# Fitting an antibody Fv to a polyketide synthase surface

The binder covers a patch of β-strands and neighbouring loops, along with the C-terminal tail, on a sequence from an actinomycete polyketide synthase, possibly a single domain. All structures here are computed, and every change in binding is a model's prediction rather than a measurement.

Target: MLKPVLRVVEAGGRTVDDPTEEALHDLLSEMNLSHRFVILERLDLEPVDQHYMQVHLNDDLSYQVEYREGSADKHYQAHVPRLHEVFGPEESTAKVMMDWAHDRQGWREALPWTPMPFQ

Starting Fv: VH: QVQLVQSGAEVKKPGSSVKVSCKASGYTFTSYAMSWVRQAPGQGLEYLGIIIPSNGQTNYNEKFKGRVTITADKSTSTAYMELSSLRSEDTAVYYCAREPDDGRSYYTYDPVWGQGTMVTVSS VL: DVVMTQSPLSLPVTLGQPASISCRSSQSLLDNKGFTKLYWFQQRPGQSPRRLIYKVSNRDSGVPDRFSGSGSGTDFTLKISRVEAEDVGVYYCMQSLQHPYTFGQGTKLEIK

A model of the two together, with the target as the first chain:
């Protein structure tokens, strides 16, 4: 019996355990101004609710991407602009999220992460 | 289970200081922000400030800045609130609370409050 | 600081009748992610406060469905559809849009 190591939660409450990159891409593509976020959780890290990467769809259809690295003082953000009417940020963002989820190289350099201060 | 247990009631003279403790159990103390709130007898709730225990970062209500100090001891999973230059208006029940969200997460946790600590300031 | 103003401050209600509590903020509580940072707390006599409603209208676990929250921008309402004896206490709205987090003055609900 395998317990899930990843979970995606979307704004409507639907969840997907152990998503593929393609499933994550599709969930990002389905975001709209009524359903504005997708969260990928690492269920293999403790405390479970402190390890996630979330994507928020802005009014201009760009993304705010944030990740939490174990505690309230380790929360980071990056803005992902929509540079093309046809080519949105879904594919590149899904790759970053999956690389983060699997501890692969490159995700930390793929986006311009800055600390998001606790306020 | 998640629990916050505060130190006992205190009676203080004007001009002195009080330090209230809040011991956490049942969760990872360093991962969550903790706030302090007070309530004067017959009055409403008033926010004092918040701490992130992992790095000691605080944010204080400006009304109390200069008189309030919030600290955390990671080794004992205990937060402290110290209020100095006490006045009769500081007579209140003081609560610690684990913040259910810090404004950045889409999730919220069940709020956890300590039982409260009565601080009485009288001559 | 964001000022939170409740009305009424005292609310005597007959058992089984509805109750409504208003809360106004000095500025919009809508954040840049589209969430409205407005919360409702209940404090029963002799107890610590507890949260009833988060982000305007979402009931916490174990909160009866006779409690509902509504509103947007700067104007918010907590409703109790049929007041029960256990609902006696003080109700507070709170904002967490910006520090310091602030509470309304409280509304004392009593059975008349």
């Amino acid at each position: 019996m395998l317990k899930p190591v990843l979970r995606v939660v979307e704004a409507g409450g639907r969840t997907v355990d152990d998503p593929t990159e393609e499933a994550l891409h599709d969930l990002l593509s389905e975001m709209n101004l009524s359903h504005r976020f997708v969260i990928l959780e690492r269920l293999d890290l403790e405390p479970v609710d402190q390890h996630y990467m979330q994507v928020h769809l802005n009014d201009d259809l760009s993304y705010q991407v944030e990740y939490r690295e174990g505690s309230a003082d380790k929360h980071y953000q990056a803005h992902v602009p929509r540079l093309h009417e046809v080519f949105g940020p879904e594919e590149s963002t899904a790759k970053v999220m999956m690389d983060w989820a699997h501890d692969r190289q490159g995700w930390r350099e793929a986006l311009p992460w800055t600390p998001m201060p606790f306020q | 289970q998640v629990q916050l247990v505060q130190s006992g009631a205190e009676v203080k003279k004007p001009g002195s200081s009080v330090k209230v403790s809040c011991k956490a159990s049942g969760y990872t103390f360093t991962s969550y922000a903790m706030s302090w709130v007070r309530q004067a007898p017959g009055q409403g709730l008033e926010y004092l400030g918040i701490i992130i225990p992992s790095n000691g970062q605080t944010n204080y209500n400006e009304k109390f800045k200069g008189r309030v100090t919030i600290t955390a001891d990671k080794s004992t999973s205990t937060a402290y609130m110290e209020l100095s230059s006490l006045r009769s208006e500081d007579t209140a029940v003081y609560y610690c609370a684990r913040e259910p969200d810090d404004g950045r997460s889409y999730y919220t946790y069940d709020p956890v409050w300590g039982q409260g600590t009565m601080v009485t300031v009288s001559s | 600081d964001v000022v939170m103003t409740q009305s009424p401050l005292s609310l005597p209600v007959t058992l089984g009748q509805p109750a409504s509590i208003s809360c106004r903020s000095s500025q919009s509580l809508l954040d840049n992610k589209g969430f409205t940072k407005l919360y409702w707390f209940q404090q029963r006599p002799g107890q610590s406060p507890r949260r009833l409603i988060y982000k305007v209208s979402n009931r916490d676990s174990g909160v009866p469905d006779r409690f509902s929250g509504s509103g947007s921008g700067t104007d918010f309402t907590l409703k109790i559809s049929r007041v029960e004896a256990e609902d006696v206490g003080v109700y507070y709205c709170m904002q967490s849009l910006q520090h310091p987090y602030t509470f309304g003055q409280g509304t004392k609900l009593e059975i008349k």

HC and LC mark the binder's heavy and light chains, and unprefixed residues belong to the target. Numbering is sequential along each chain. Each variant is made from, and compared with, the working design: the best so far.

## The strand face and its rim

Problem 1. What follows from HC Y106F in CDR-H3 with LC K33Y in CDR-L1?

Solution. The variant ranks about level and is not kept. HC F106 still packs against F37, I39 and Q54, adding H56 and a backbone hydrogen bond to Q54. LC Y33 trades the lysine's salt bridge with E66 for packing on Q64 and M116. Neither the hydroxyl nor the bridge seems essential, though gains could mask losses.

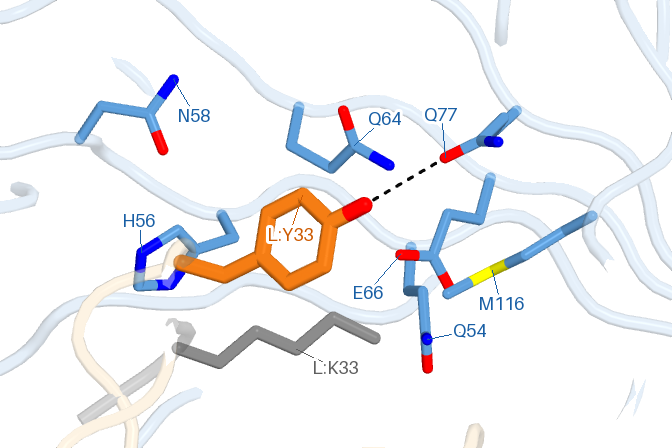
LC K33Y near H56, Q64, E66 and M116, with the old side chain gray, the new one orange and target residues blue. The close-ups each come from a single predicted structure, whose polar contacts are dashed; some don't hold up in repeat predictions, and the text doesn't count them.

Problem 2. How does HC S31L/Y32K in CDR-H1 fare with LC Y101L in CDR-L3?

Solution. It ranks far lower, and the model cannot place it reliably. HC S31 and HC Y32 had hydrogen-bonded to the loop residues D49, G70 and A72, while LC Y101 had no consistent partner. Disruption of CDR-H1 is plausible but unproven.

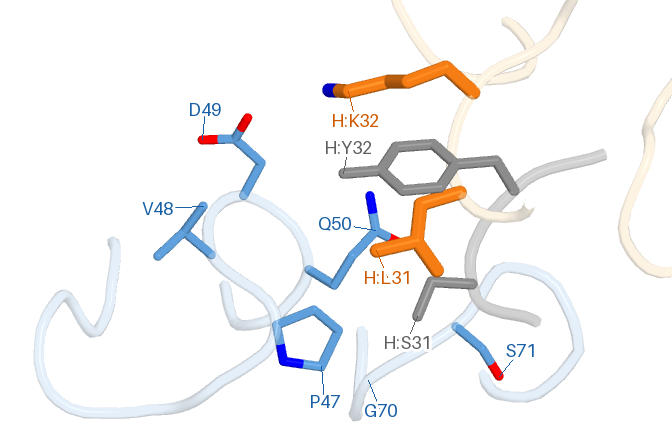
HC S31L/Y32K beside P47, D49, Q50, G70 and S71.

Problem 3. What does HC Y32L/I52V/S54D/Y106Q, spanning all three heavy-chain CDRs, do?

Solution. It underperforms in silico. HC L32 loses the D49 hydrogen bond, HC V52 gives up A72 and D73, and HC Q106 retains only F37. HC D54 gains bonds to S71 and K74, but puts a negative charge beside D73, the serine's former partner. Thinner packing and repulsion may both contribute.

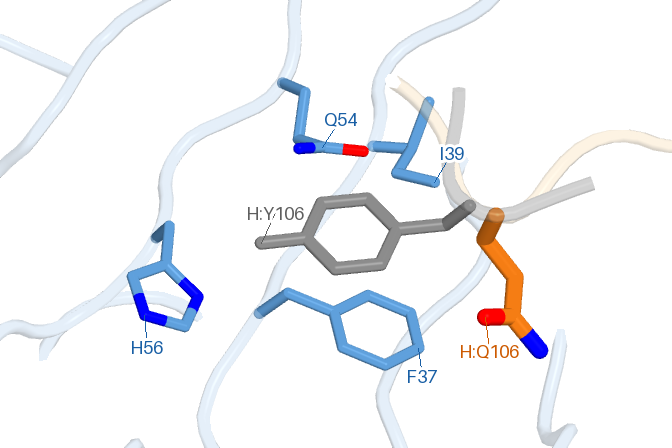
HC Y106Q beside F37, I39, Q54 and H56.

Problem 4. Where does HC S105L/Y107Q, in CDR-H3, rank?

Solution. Far higher, and it becomes the working design. HC S105 only grazed the strands, whereas leucine packs against F37, Q54 and H56 and bonds to Q54 through its backbone. HC Q107 relinquishes the tyrosine's contacts with I39 and E41. The pose shifts, and HC D101 takes over the R68 salt bridge from HC D102 while bonding to Y52. A hydrophobic side chain probably suits this aromatic patch, though neither mutation is tested alone.

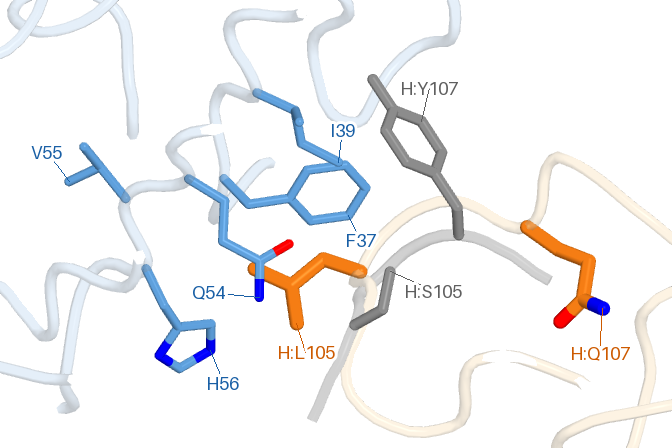
HC S105L/Y107Q near F37, I39, Q54 and H56, with the old binder laid onto the new pose.

## The flanking loops and the tail

Problem 5. What happens with HC T28F/Y32R and LC K33N/L97N, in CDR-H1, L1 and L3?

Solution. The variant ranks lower. HC F28 touches P47 as threonine did, and HC R32 forms a salt bridge with D49 but loses the ring's packing. Next door, HC S31 loses its bonds to G70 and A72. LC N33 exchanges H56 and E66 for Q64, and LC N97 lets go of Q119. The new charge pair apparently cannot offset these losses.

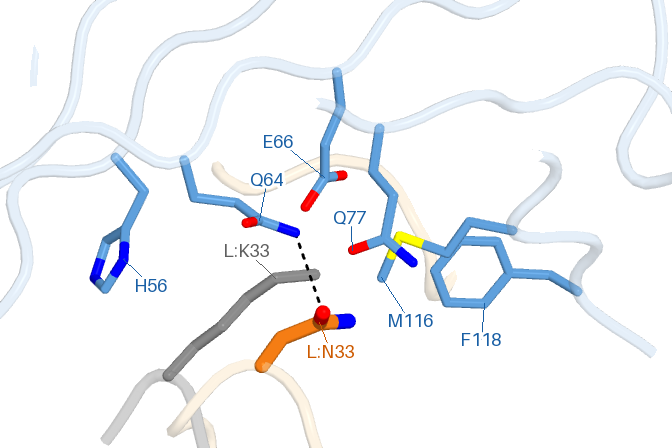
LC K33N near H56, Q64 and E66.

Problem 6. How does HC R104Q/T108L in CDR-H3, with LC F35S/Y101T in CDR-L1 and L3, compare?

Solution. It underperforms heavily in silico, yielding no dependable pose. HC R104 had paired with E41 and lain against Y52, and LC F35 had covered F37, while the other two residues made only glancing contact. Removing that charge and that ring is a reasonable, untested explanation.

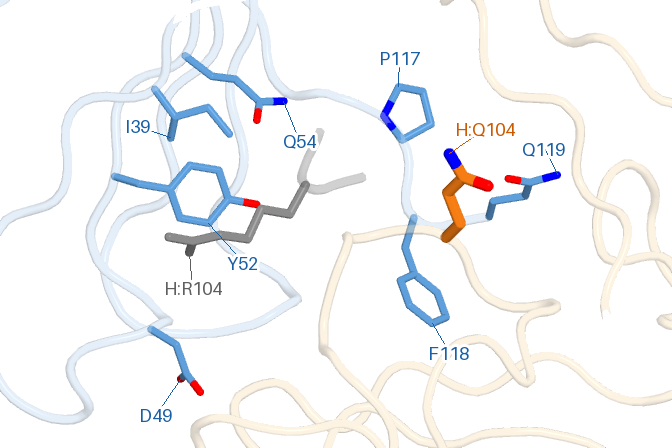
HC R104Q near I39, D49, Y52 and Q54, with the variant laid onto the earlier design's pose.

Problem 7. What comes of HC S31T/A33K/Q57E, in CDR-H1 and H2, with LC L97I?

Solution. This variant outperforms the working design in silico and replaces it. Where HC A33 merely brushed A72, lysine packs against A72 and F118 and hydrogen-bonds to the Q119 backbone. HC T31 keeps the A72 backbone bond but loses G70 and S71, HC E57 stays on F118, and LC I97 loses Q119. The lysine's reach to the tail may explain the gain, although it is not isolated.

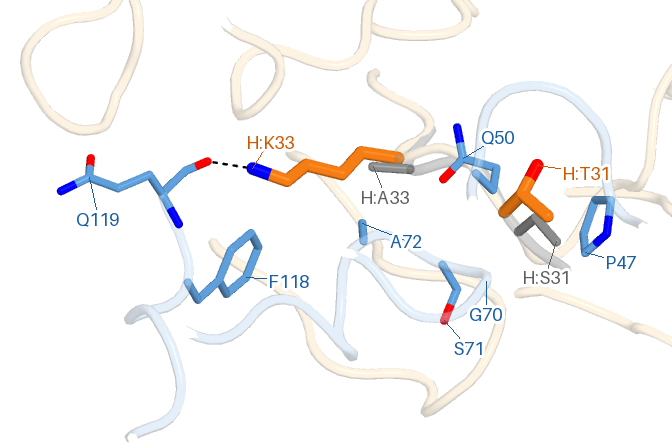
HC S31T/A33K among P47, Q50, A72, F118 and Q119.

Problem 8. What is the effect of HC K33P/E57D/R104Y with LC K33N?

Solution. The ranking falls steeply, and no trustworthy complex emerges. Three positive side chains disappear: HC K33 from the tail, HC R104 from E41 and LC K33 from E66. Proline may also distort CDR-H1, and HC D57 has less reach toward F118. These effects cannot be separated.

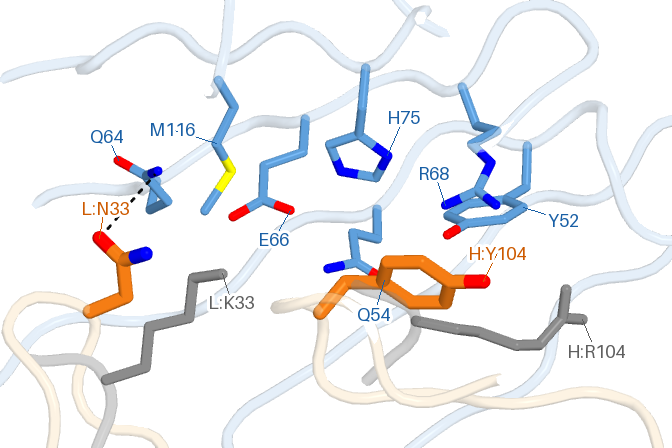
HC R104Y and LC K33N with Y52, Q54, Q64, E66 and R68.

## Around Q50, R68 and A72

Problem 9. How does HC T31V fare with LC K33H?

Solution. It roughly ties, so the working design stands. Valine, shaped like threonine, preserves the P47 and Q50 packing and the A72 backbone bond, suggesting the hydroxyl is dispensable. LC H33 keeps H56 and replaces the E66 salt bridge with a hydrogen bond.

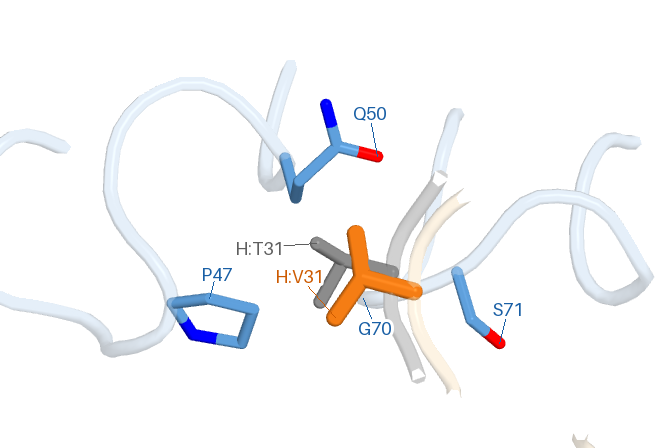
HC T31V beside P47, Q50, G70 and S71.

Problem 10. What about HC T31S/Y32N with LC H99S in CDR-L3?

Solution. The rank hardly moves, and nothing is carried forward. HC S31 loses P47 but holds A72 and adds a backbone bond to R68. HC N32 hydrogen-bonds to Q50 without a ring, while LC S99 no longer contacts Q119. Smaller polar residues appear tolerable at these positions.

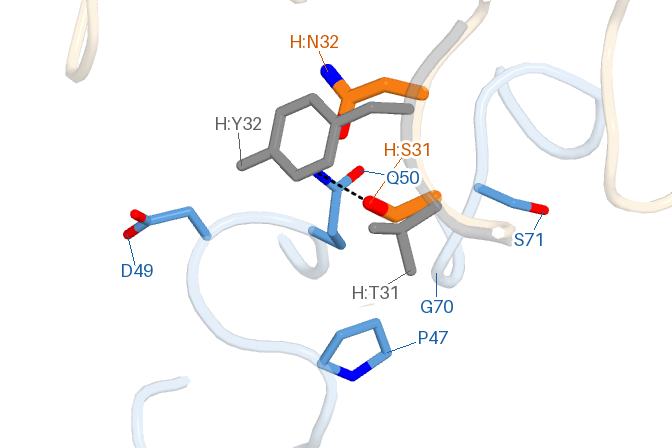
HC T31S/Y32N beside P47, D49, Q50 and S71.

Problem 11. Where does HC K33D/T58I/D101T with LC I97V land?

Solution. It ranks far lower. HC D33 loses all the lysine's contacts, and neutral HC T101 forfeits both the R68 salt bridge and the Y52 hydrogen bond. The bond between HC T31 and A72 goes too. HC T58, in CDR-H2, and LC I97 had little or no contact, making the two charge changes the likelier causes.

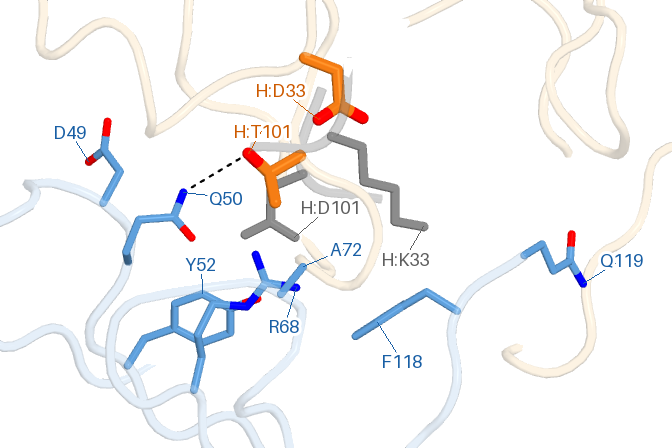
HC K33D/D101T near Y52, R68, A72, F118 and Q119.

Problem 12. What results from HC Y32Q/K33W/D101Q/G103L, in CDR-H1 and H3?

Solution. The combination underperforms in silico. HC W33 packs against the tail without bonding to Q119, and HC Q101 hydrogen-bonds to R68 and A72 but loses the salt bridge and Y52. HC Q32 loosens from Q50, while HC L103 adds packing on H75 and M116. The added bulk seemingly does not make up for the lost polar anchors.

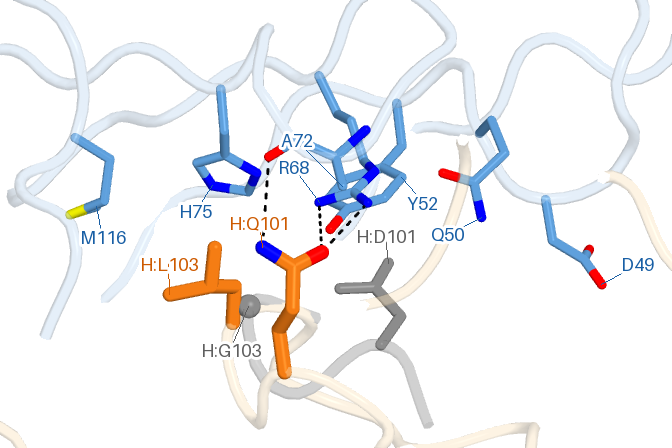
HC D101Q/G103L near Y52, R68, A72, H75 and M116.

Problem 13. How does HC T31N with LC H99L rank?

Solution. Far lower. HC N31 loses P47 and the A72 backbone bond, and LC L99 leaves Q119. Variant 10 tolerated losing the same P47 and Q119 packing, so suspicion falls on the A72 bond and on two indirect losses: HC N55 against D73, and the bond from LC Y101 to Q119. The contacts do not fully explain so large a drop.

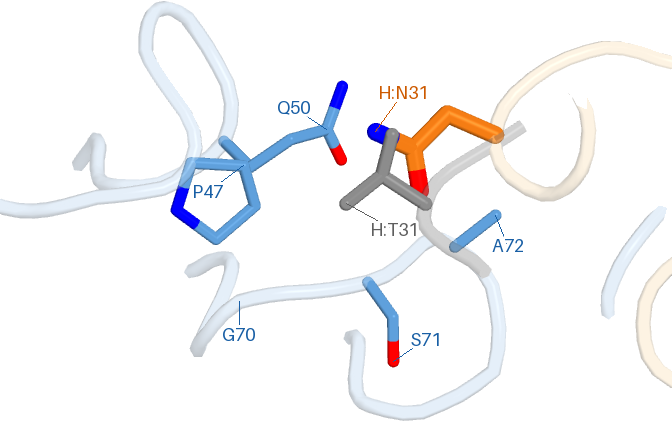
HC T31N beside P47, Q50, S71 and A72.

Problem 14. What does HC Y32Q/G103N/Y106L do?

Solution. It ranks higher and becomes the working design. HC N103 keeps glycine's backbone bond to Q54 and adds packing on H75. HC L106 holds F37 while releasing V9 and G13, and HC Q32 loses the Q50 hydrogen bond. Nearby, HC T31 and HC D101 gain contacts with R68, and HC R104 gains I39. Variant 12 also reached H75 yet ranked lower, so any benefit there may depend on keeping HC K33 and HC D101.

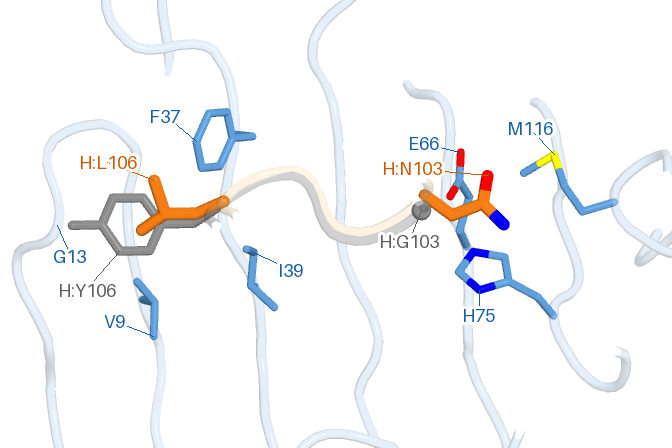
HC G103N/Y106L near V9, G13, F37, I39 and H75.

## The whole interface

Variant 14 is the best design overall, ranking far above the start with a confidently predicted interface. It carries HC S31T/Y32Q/A33K/Q57E/G103N/S105L/Y106L/Y107Q and LC L97I.

Final Fv: VH: QVQLVQSGAEVKKPGSSVKVSCKASGYTFTTQKMSWVRQAPGQGLEYLGIIIPSNGETNYNEKFKGRVTITADKSTSTAYMELSSLRSEDTAVYYCAREPDDNRLLQTYDPVWGQGTMVTVSS VL: DVVMTQSPLSLPVTLGQPASISCRSSQSLLDNKGFTKLYWFQQRPGQSPRRLIYKVSNRDSGVPDRFSGSGSGTDFTLKISRVEAEDVGVYYCMQSIQHPYTFGQGTKLEIK

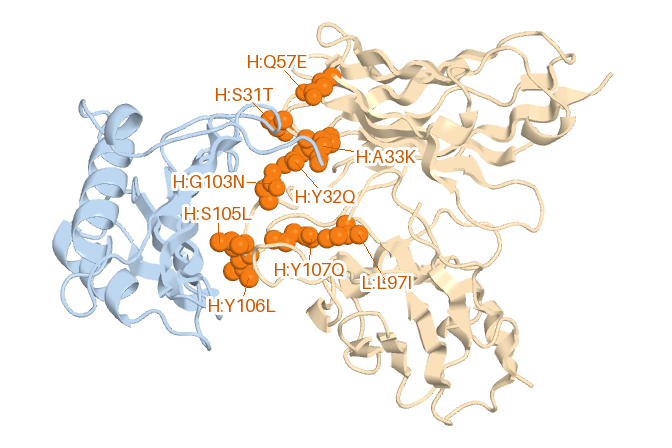
The final complex, with the target pale blue, the binder pale orange and side chains that differ from the start as orange spheres.

Because mutations always came in groups, preferences at single positions are inferences. The predictions favor a CDR-H3 whose backbone bonds to Y52 and Q54, with leucines at HC 105 and 106 against F37 and asparagine at HC 103 against H75. They favor complementary charges alongside: HC D101 for R68 and HC R104 for E41. At the tail, the preferred arrangement has HC I50 and HC I52 on F118, with a long hydrogen-bond donor, HC K33, reaching Q119. HC 31 is best kept compact, as serine, threonine or valine, with its backbone bonded to A72.

HC 32 and LC 33 each accept several side chains. The predictions disfavor combinations that remove the CDR-H3 charges, replace HC K33 or LC Y101, put leucine or asparagine at HC 31, or set an acid at HC 54 beside D73.